Side-chain requirements of a minibinder against an archaeal signal recognition particle 19 kDa protein

The surface covered by the binder comprised a nonpolar patch of β-strand, an adjoining loop rich in proline and aromatic residues, and basic side chains along the margin. It belonged to the signal recognition particle 19 kDa protein of an unclassified Candidatus Bathyarchaeota organism. All structures and binding effects described here were inferred by computation, and none was observed experimentally.

Target sequence: MMLASNSKSIMPTNRGRIMHKKDKIILWPIYFDAAKTRGQGRRVPKTLAVPSPRIDELKEAVERLGLKYEMLLEASYPKTPWLKTGALLIDRNEKKNDLVKKVAKQLLKLREKFSSK

Starting binder, 67 residues: PKIIEIEVDDLDDYEKVTHIVLKKLGLDEDDVLVYMRPEEDGILLEIIDIKEEIEYKVKVTSKNENQ

In silico complex, binder last:
Amino acid sequence: MMLASNSKSIMPTNRGRIMHKKDKIILWPIYFDAAKTRGQGRRVPKTLAVPSPRIDELKEAVERLGLKYEMLLEASYPKTPWLKTGALLIDRNEKKNDLVKKVAKQLLKLREKFSSK
Amino acid sequence: PKIIEIEVDDLDDYEKVTHIVLKKLGLDEDDVLVYMRPEEDGILLEIIDIKEEIEYKVKVTSKNENQ
Repeated sequence: MMLASNSKSIMPTNRGRIMHKKDKIILWPIYFDAAKTRGQGRRVPKTLAVPSPRIDELKEAVERLGLKYEMLLEASYPKTPWLKTGALLIDRNEKKNDLVKKVAKQLLKLREKFSSK
Repeated sequence: PKIIEIEVDDLDDYEKVTHIVLKKLGLDEDDVLVYMRPEEDGILLEIIDIKEEIEYKVKVTSKNENQ
């Protein structure tokens, strides 16, 4: 029960025990960006994409799908390392392509709800 | 973390720099997170391979300052 004031010296070990990242999928906003080519990073057809998707929209989409996620706000997609768009780490329970399609459809639904308000 | 130093011909093309680094390390873009910080003599790329659970600190500098 001792003092937790020494947090800088003891915290890393718990981080190592939570290293289940090999069971995770990375989702980047650029995967869903209608203004980008597939070579630039888009992973869905433009008909399933939205202009300028944001990390907060991906978070909402993933939450509506009932998925567990971790948000990494400072991370950059490798092809655009200067853009700190953030990323989501999603617990793997399906193939990445199937997950990406589900998220894309949720993003479209979210964008439709905003315009009807 | 693994500490790596790489020299490139053109530091101003960050996409190309990142591509070179990932290729040299044999890393798949689907498995990595990138954090870039500028430095006085180059850039620092912090790369986390989430599949192999390895962290890299890659200092990238220019081969030629005067091209």

The binder's second strand ran across this surface. Its Leu33 rested on the target's Ile26, Trp28 and Leu72, its Val34 formed a backbone hydrogen bond with the target's Ser76, and its Met36 lay against the target's Pro81 and Trp82. The binder's first helix leaned on the same target loop, while its Asp30 formed salt bridges with the target's Arg43 and Lys96. Each round altered the best design so far, termed the incumbent, and was judged against it. Substitutions always refer to the binder.

1. Changing valine 34 to phenylalanine made predicted binding weaker. This second-strand residue kept its backbone hydrogen bond to the target's Ser76 and its contact with Pro78. Nearby contacts rearranged, however, and the binder's Tyr14 and Glu15 lost the target's Pro81 and Lys79, respectively. The bulky ring may have unsettled the helix, outweighing new polar contacts made by the binder's Glu29 and Asp30.

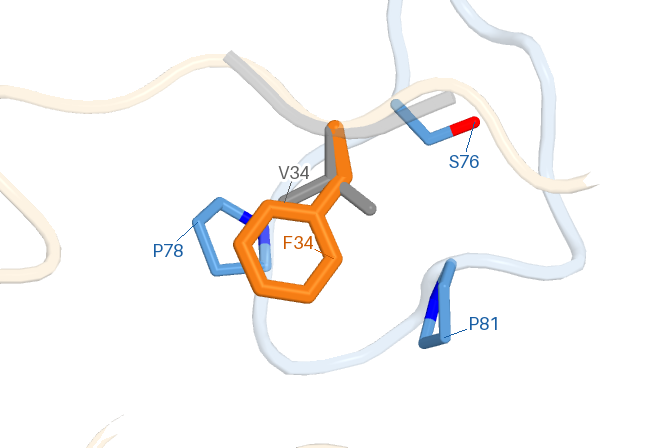
Valine 34 to phenylalanine beside the target's Ser76, Pro78 and Pro81, with the old side chain in gray, the new one in orange and target residues in blue. Throughout, dashed lines are the polar contacts of just the one model drawn; the text goes by what most predictions agree on, which may be fewer bonds.

2. Incorporating glutamate 15 to aspartate, threonine 18 to glutamine and valine 34 to serine greatly reduced predicted affinity. The variant could not be placed reliably on the target. The original residues had covered the target's Pro78, Lys79 and Trp82, and shorter or more polar replacements plausibly suited these largely nonpolar contacts less well.

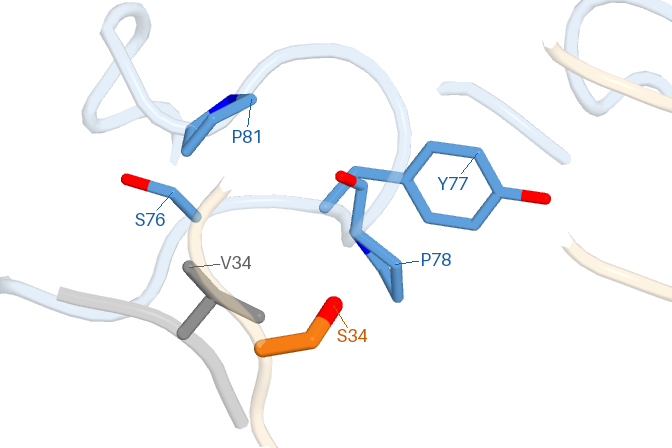
Valine 34 to serine, with the target's Ser76, Tyr77, Pro78 and Pro81.

3. According to the model, aspartate 30 to isoleucine, aspartate 31 to tryptophan and valine 34 to histidine together likely diminished binding severely. No dependable complex emerged. Isoleucine could not maintain the salt bridges to the target's Arg43 and Lys96, but the added bulk near its Ile26 and Pro78 may have mattered as well.

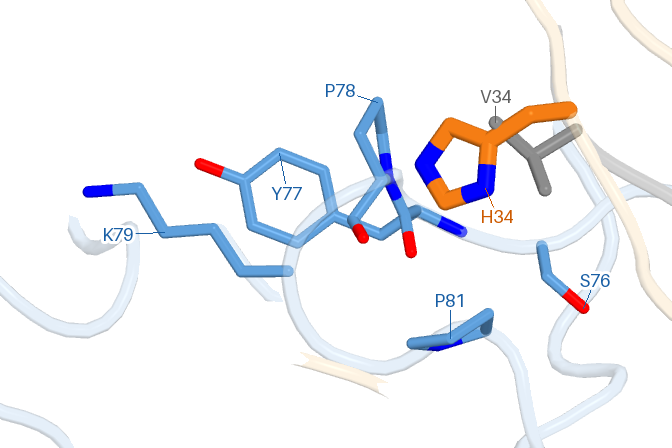
Valine 34 to histidine, overlaid on the earlier complex near the target's Ser76, Tyr77 and Pro78.

4. Changing glutamate 53 to leucine, in the fourth strand, weakened computed binding. The side chain left the target's Met19 for Lys21, and the binder settled in a different position, with its Arg37 close to the target's Arg15. Repulsion between these positive charges may have contributed.

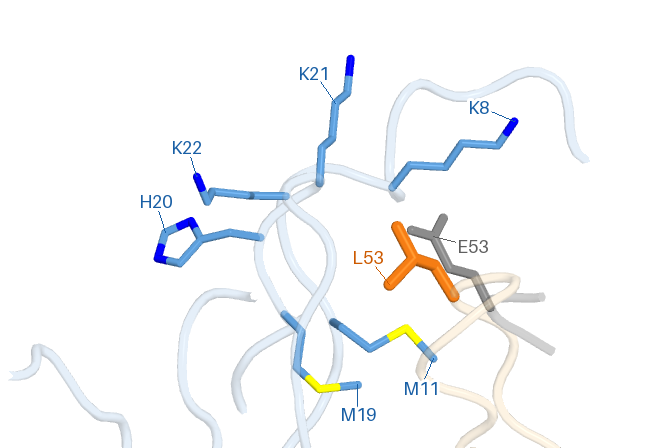
Glutamate 53 to leucine, near the target's Met19, His20 and Lys21.

5. Incorporating methionine 36 to glutamine was predicted to reduce affinity sharply. Methionine had lain against the target's Pro81 and Trp82, whereas glutamine instead made a hydrogen bond to the Trp82 backbone. The polar amide apparently could not make up for the lost nonpolar contact with these rings.

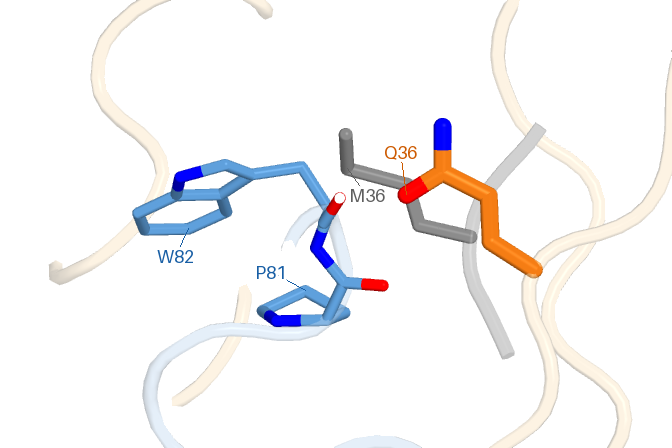
Methionine 36 to glutamine, beside the target's Pro81 and Trp82.

6. The model suggested that tyrosine 14 to histidine, aspartate 30 to serine and tyrosine 35 to tryptophan greatly diminished binding. The binder's placement became uncertain. The set shrank the ring facing the target's Pro81 and Trp82, removed the charge paired with Arg43 and Lys96, and enlarged the ring beside Glu74 and Ala75. These effects could not be separated.

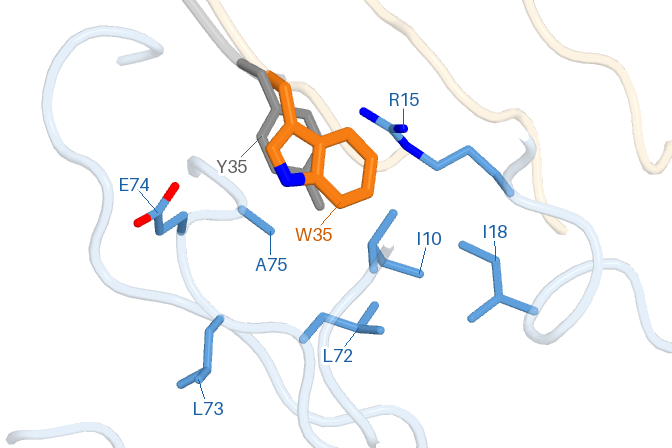
Tyrosine 35 to tryptophan, near the target's Leu72, Glu74 and Ala75.

7. Changing glutamate 15 to lysine, leucine 33 to histidine and lysine 51 to methionine made predicted binding much weaker. No trustworthy arrangement was found. Lysine would bring a like charge toward the target's Lys79, and histidine a polar ring onto its hydrophobic Ile26, Trp28 and Leu72. Either could have contributed, as could the change in the loop at position 51.

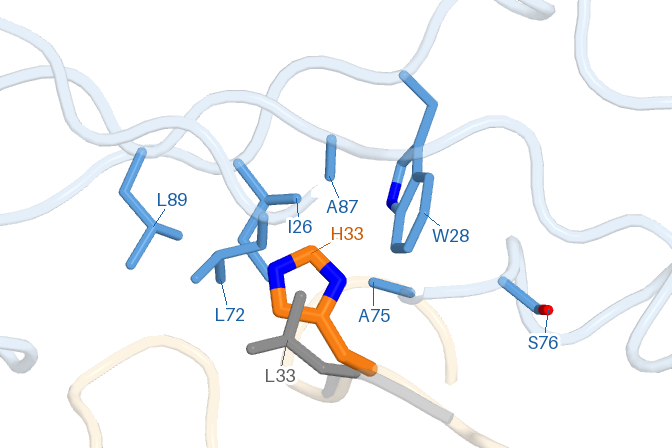
Leucine 33 to histidine, overlaid on the earlier complex among the target's Ile26, Trp28 and Leu72.

8. Incorporating methionine 36 to isoleucine lowered computed affinity greatly. Isoleucine still reached the target's Pro81 and Trp82, but the binder as a whole moved. Taken with the glutamine result, this suggested that the site needed methionine's flexible, unbranched shape as well as its hydrophobicity.

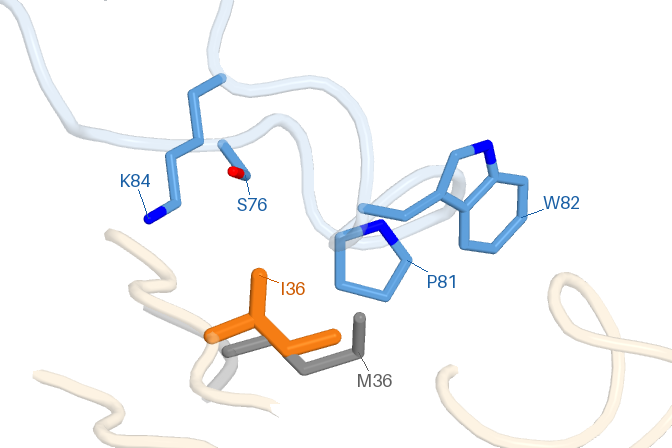
Methionine 36 to isoleucine, with the target's Pro81, Trp82 and Lys84.

9. By the model's account, leucine 22 to methionine likely enhanced binding. In the first helix, leucine had only grazed the target's Pro78, whereas methionine rested against it. The longer side chain probably closed a small gap over the proline ring, although the binder's Tyr14 lost contact with the target's Pro81. This variant became the incumbent.

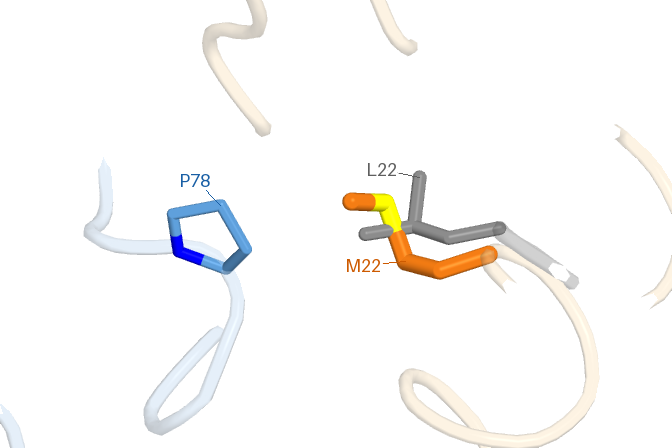
Leucine 22 to methionine, beside the target's Pro78.

10. Changing aspartate 30 to alanine, glutamate 53 to glycine and glutamate 55 to tyrosine made modeled binding far weaker. Alanine gave up the salt bridges to the target's Arg43 and Lys96, glycine left Met19, and tyrosine exchanged a salt bridge with Arg15 for contact with Pro12. The binder's Glu29 also lost its bonds to the target's Arg43 and Tyr77. Stripping acidic groups from beside a basic surface was a plausible collective cause.

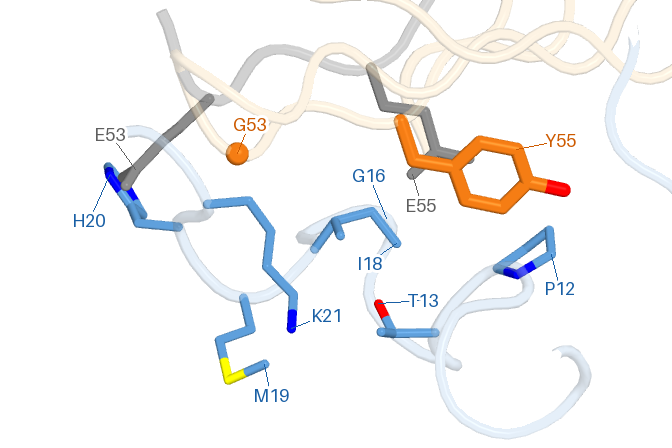
Glutamate 55 to tyrosine and glutamate 53 to glycine, near the target's Pro12, Met19 and His20.

11. Incorporating methionine 36 to glutamate cut predicted affinity severely. Glutamate touched the target's Trp82 but no longer Pro81, and the binder's Glu15, Thr18 and Glu29 lost contacts with the target's Lys79, Pro78 and Arg43, respectively. A charged group seemed ill suited to this nonpolar site, consistent with the earlier preference for methionine.

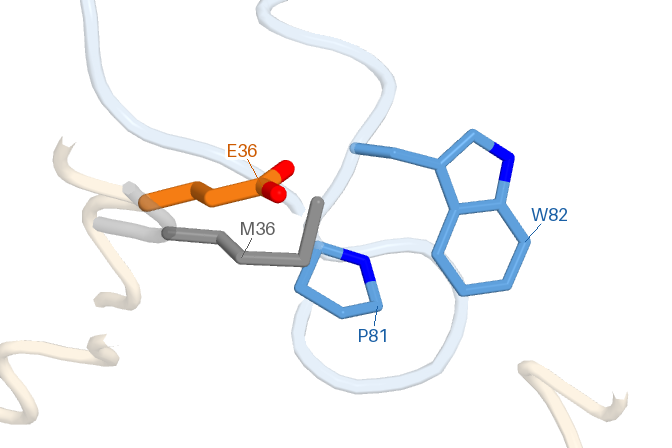
Methionine 36 to glutamate, beside the target's Pro81 and Trp82.

12. The calculations indicated that lysine 51 to arginine likely diminished binding. The loop lysine had only brushed the target's Lys22, whereas arginine came close to the target's Arg92. Repulsion was possible there, although a single variant could not establish that charge governed this position.

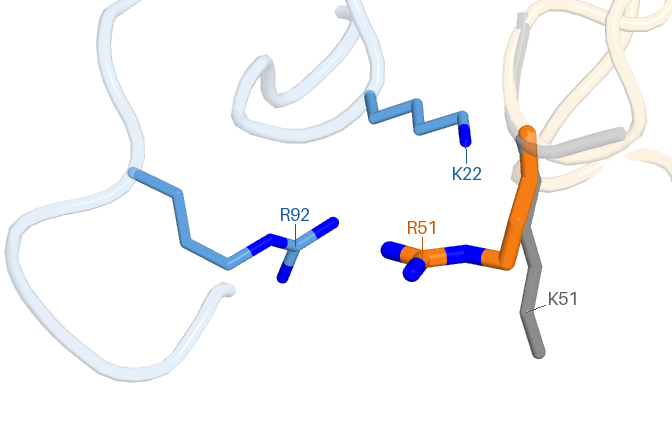
Lysine 51 to arginine, with the target's Lys22 and Arg92.

13. Changing glutamate 29 to proline made predicted binding weaker. This loop glutamate had formed a salt bridge with the target's Arg43 and a hydrogen bond with Tyr77, while lying against Pro78. Proline retained only a glancing contact with Pro78, so the loss of the carboxylate's interactions probably explained the decline.

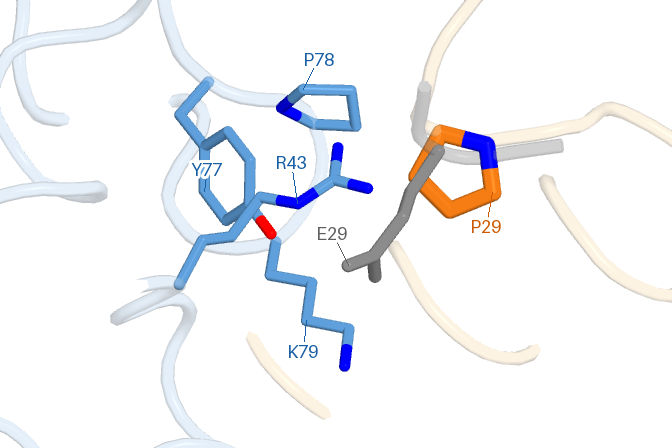
Glutamate 29 to proline, near the target's Arg43, Tyr77 and Pro78.

14. Incorporating tyrosine 35 to alanine, glutamate 46 to tyrosine and isoleucine 54 to leucine greatly reduced computed affinity. Alanine abandoned the target's Glu74 and Ala75 and touched Ile10 instead, while the new third-strand tyrosine reached Met11. Position 54 stayed clear of the target. Losing the ring at position 35 may have been costly, but this round did not isolate it.

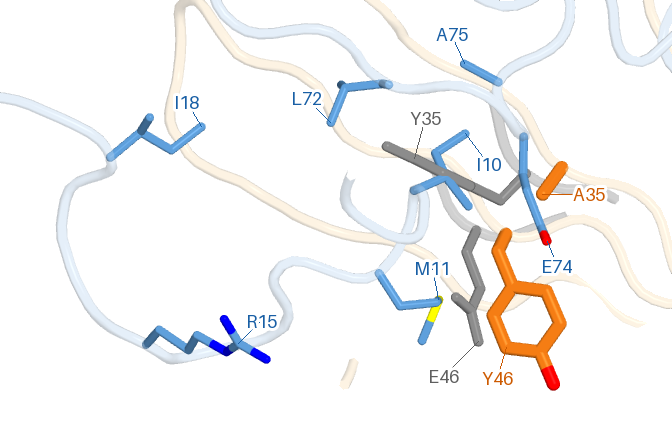
Tyrosine 35 to alanine and glutamate 46 to tyrosine, with the target's Ile10, Met11, Glu74 and Ala75.

15. In the model, lysine 51 to glutamate likely diminished binding by a wide margin. Like lysine, glutamate hardly reached the target's Lys22, and the binder's Glu15 lost the target's Lys79. Since both a positive and a negative replacement had fared worse, no simple charge rule applied, and the contacts left the size of the loss unexplained.

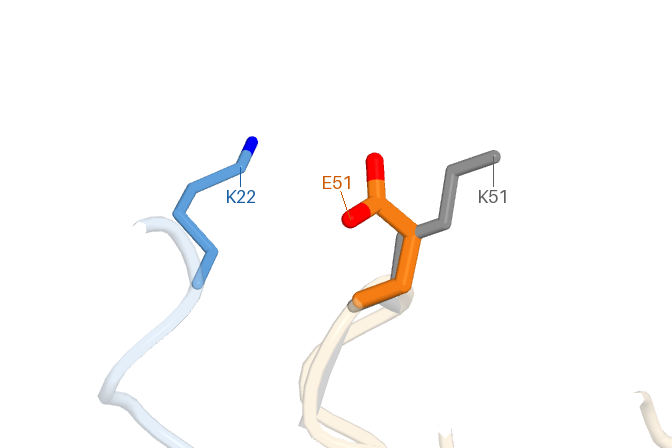
Lysine 51 to glutamate, beside the target's Lys22.

16. Changing isoleucine 54 to leucine, this time alone, made predicted binding much weaker. Neither fourth-strand residue engaged the target persistently, although the binder's Glu15 again lost the target's Lys79. The contacts offered little explanation, but β-branched isoleucine may have supported the strand better. This substitution could therefore have accounted for much of the loss in round 14.

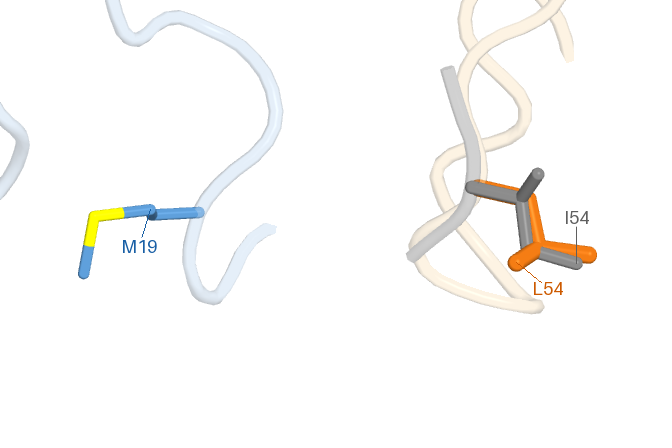
Isoleucine 54 to leucine, with the target's Met19.

17. Incorporating leucine 33 to alanine, tyrosine 35 to leucine and lysine 51 to tyrosine was expected to reduce affinity greatly. Alanine kept the target's Trp28 but lost Ile26 and Leu72, and the new leucine scarcely reached Glu74. The binder moved, and its Glu29 lost the hydrogen bond to the target's Tyr77. Contacts between the new tyrosine and the target's Lys22 and Lys24 apparently did not offset the smaller side chains on the second strand.

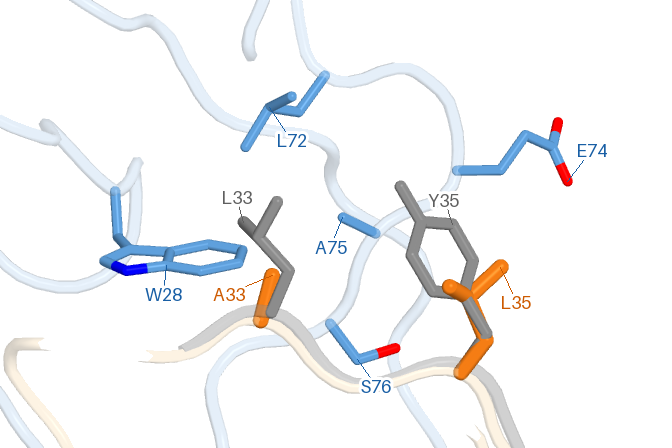
Leucine 33 to alanine and tyrosine 35 to leucine, with the earlier binder overlaid on the new complex near the target's Trp28, Leu72 and Glu74.

18. The model implied that glutamate 29 to lysine, leucine 33 to methionine and isoleucine 50 to valine likely diminished binding. Methionine extended the contacts of position 33 to the target's Ala75 and Leu89, and valine still met Lys24 and Ile26. Lysine, however, lost the bonds to the target's Arg43 and Tyr77. That loss echoed round 13 and may have masked any benefit of methionine.

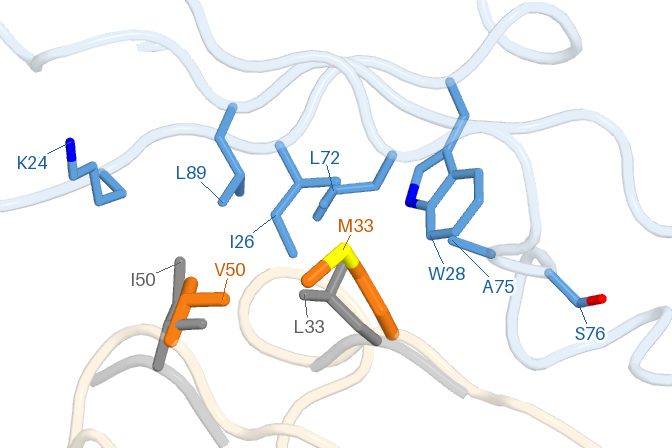
Leucine 33 to methionine and isoleucine 50 to valine, among the target's Lys24, Ile26, Trp28, Leu72 and Leu89.

19. Changing threonine 18 to valine, isoleucine 48 to tyrosine and glutamate 52 to serine made predicted binding stronger. Valine preserved the contacts with the target's Pro78 and Pro81 while replacing a hydroxyl with a methyl group. On the third strand, tyrosine left the target's Ile18 and spread over Ile10, Met11 and Pro12, while the loop serine remained away from the target. Better nonpolar coverage was a reasonable explanation, though no single substitution could be credited. This variant became the incumbent.

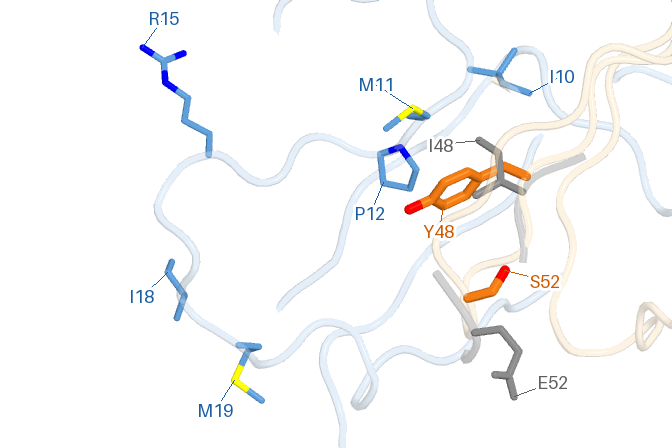
Isoleucine 48 to tyrosine and glutamate 52 to serine, with the target's Ile10, Met11, Pro12 and Ile18.

The design from round 19 was the best overall, differing from the start by Val18, Met22, Tyr48 and Ser52. Its interface was modeled with confidence, and it was predicted to bind far better than the starting binder.

Final sequence: PKIIEIEVDDLDDYEKVVHIVMKKLGLDEDDVLVYMRPEEDGILLEIYDIKSEIEYKVKVTSKNENQ

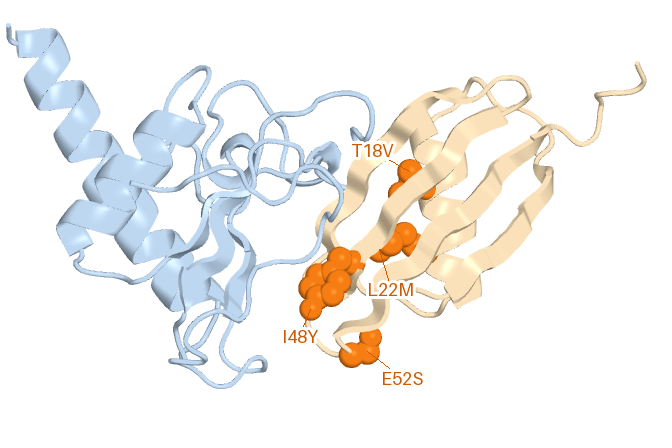
The final complex, with the target in pale blue, the binder in pale orange and the side chains that differ from the start as orange spheres.

Overall, the predictions favored well-fitted nonpolar side chains against the target's loop from Pro78 to Trp82. The clearest requirement was the binder's Met36, where polar, charged and branched replacements all fared far worse. Valine was preferred to phenylalanine at binder position 34, whose backbone bonded to the target's Ser76, and methionine to leucine at position 22, although Met22 was not among the final model's main contacts. With support only from combined substitutions, the predictions also favored the binder's Tyr14 and Val18 against that loop, a sizable hydrophobic residue at position 33 over the target's Ile26, Trp28 and Leu72, and tyrosines at positions 35 and 48 toward the target's Ile10.

At the basic margin, the predictions favored acidic residues: glutamate at binder position 29 beside the target's Tyr77 and, less directly tested, aspartate at position 30 against the target's Arg43 and Lys96. They argued against removing these charges, shrinking the second strand's contact residues, or treating peripheral positions as free to vary, since replacing the binder's Lys51, Glu53 or Ile54 alone lowered predicted affinity in every case tried.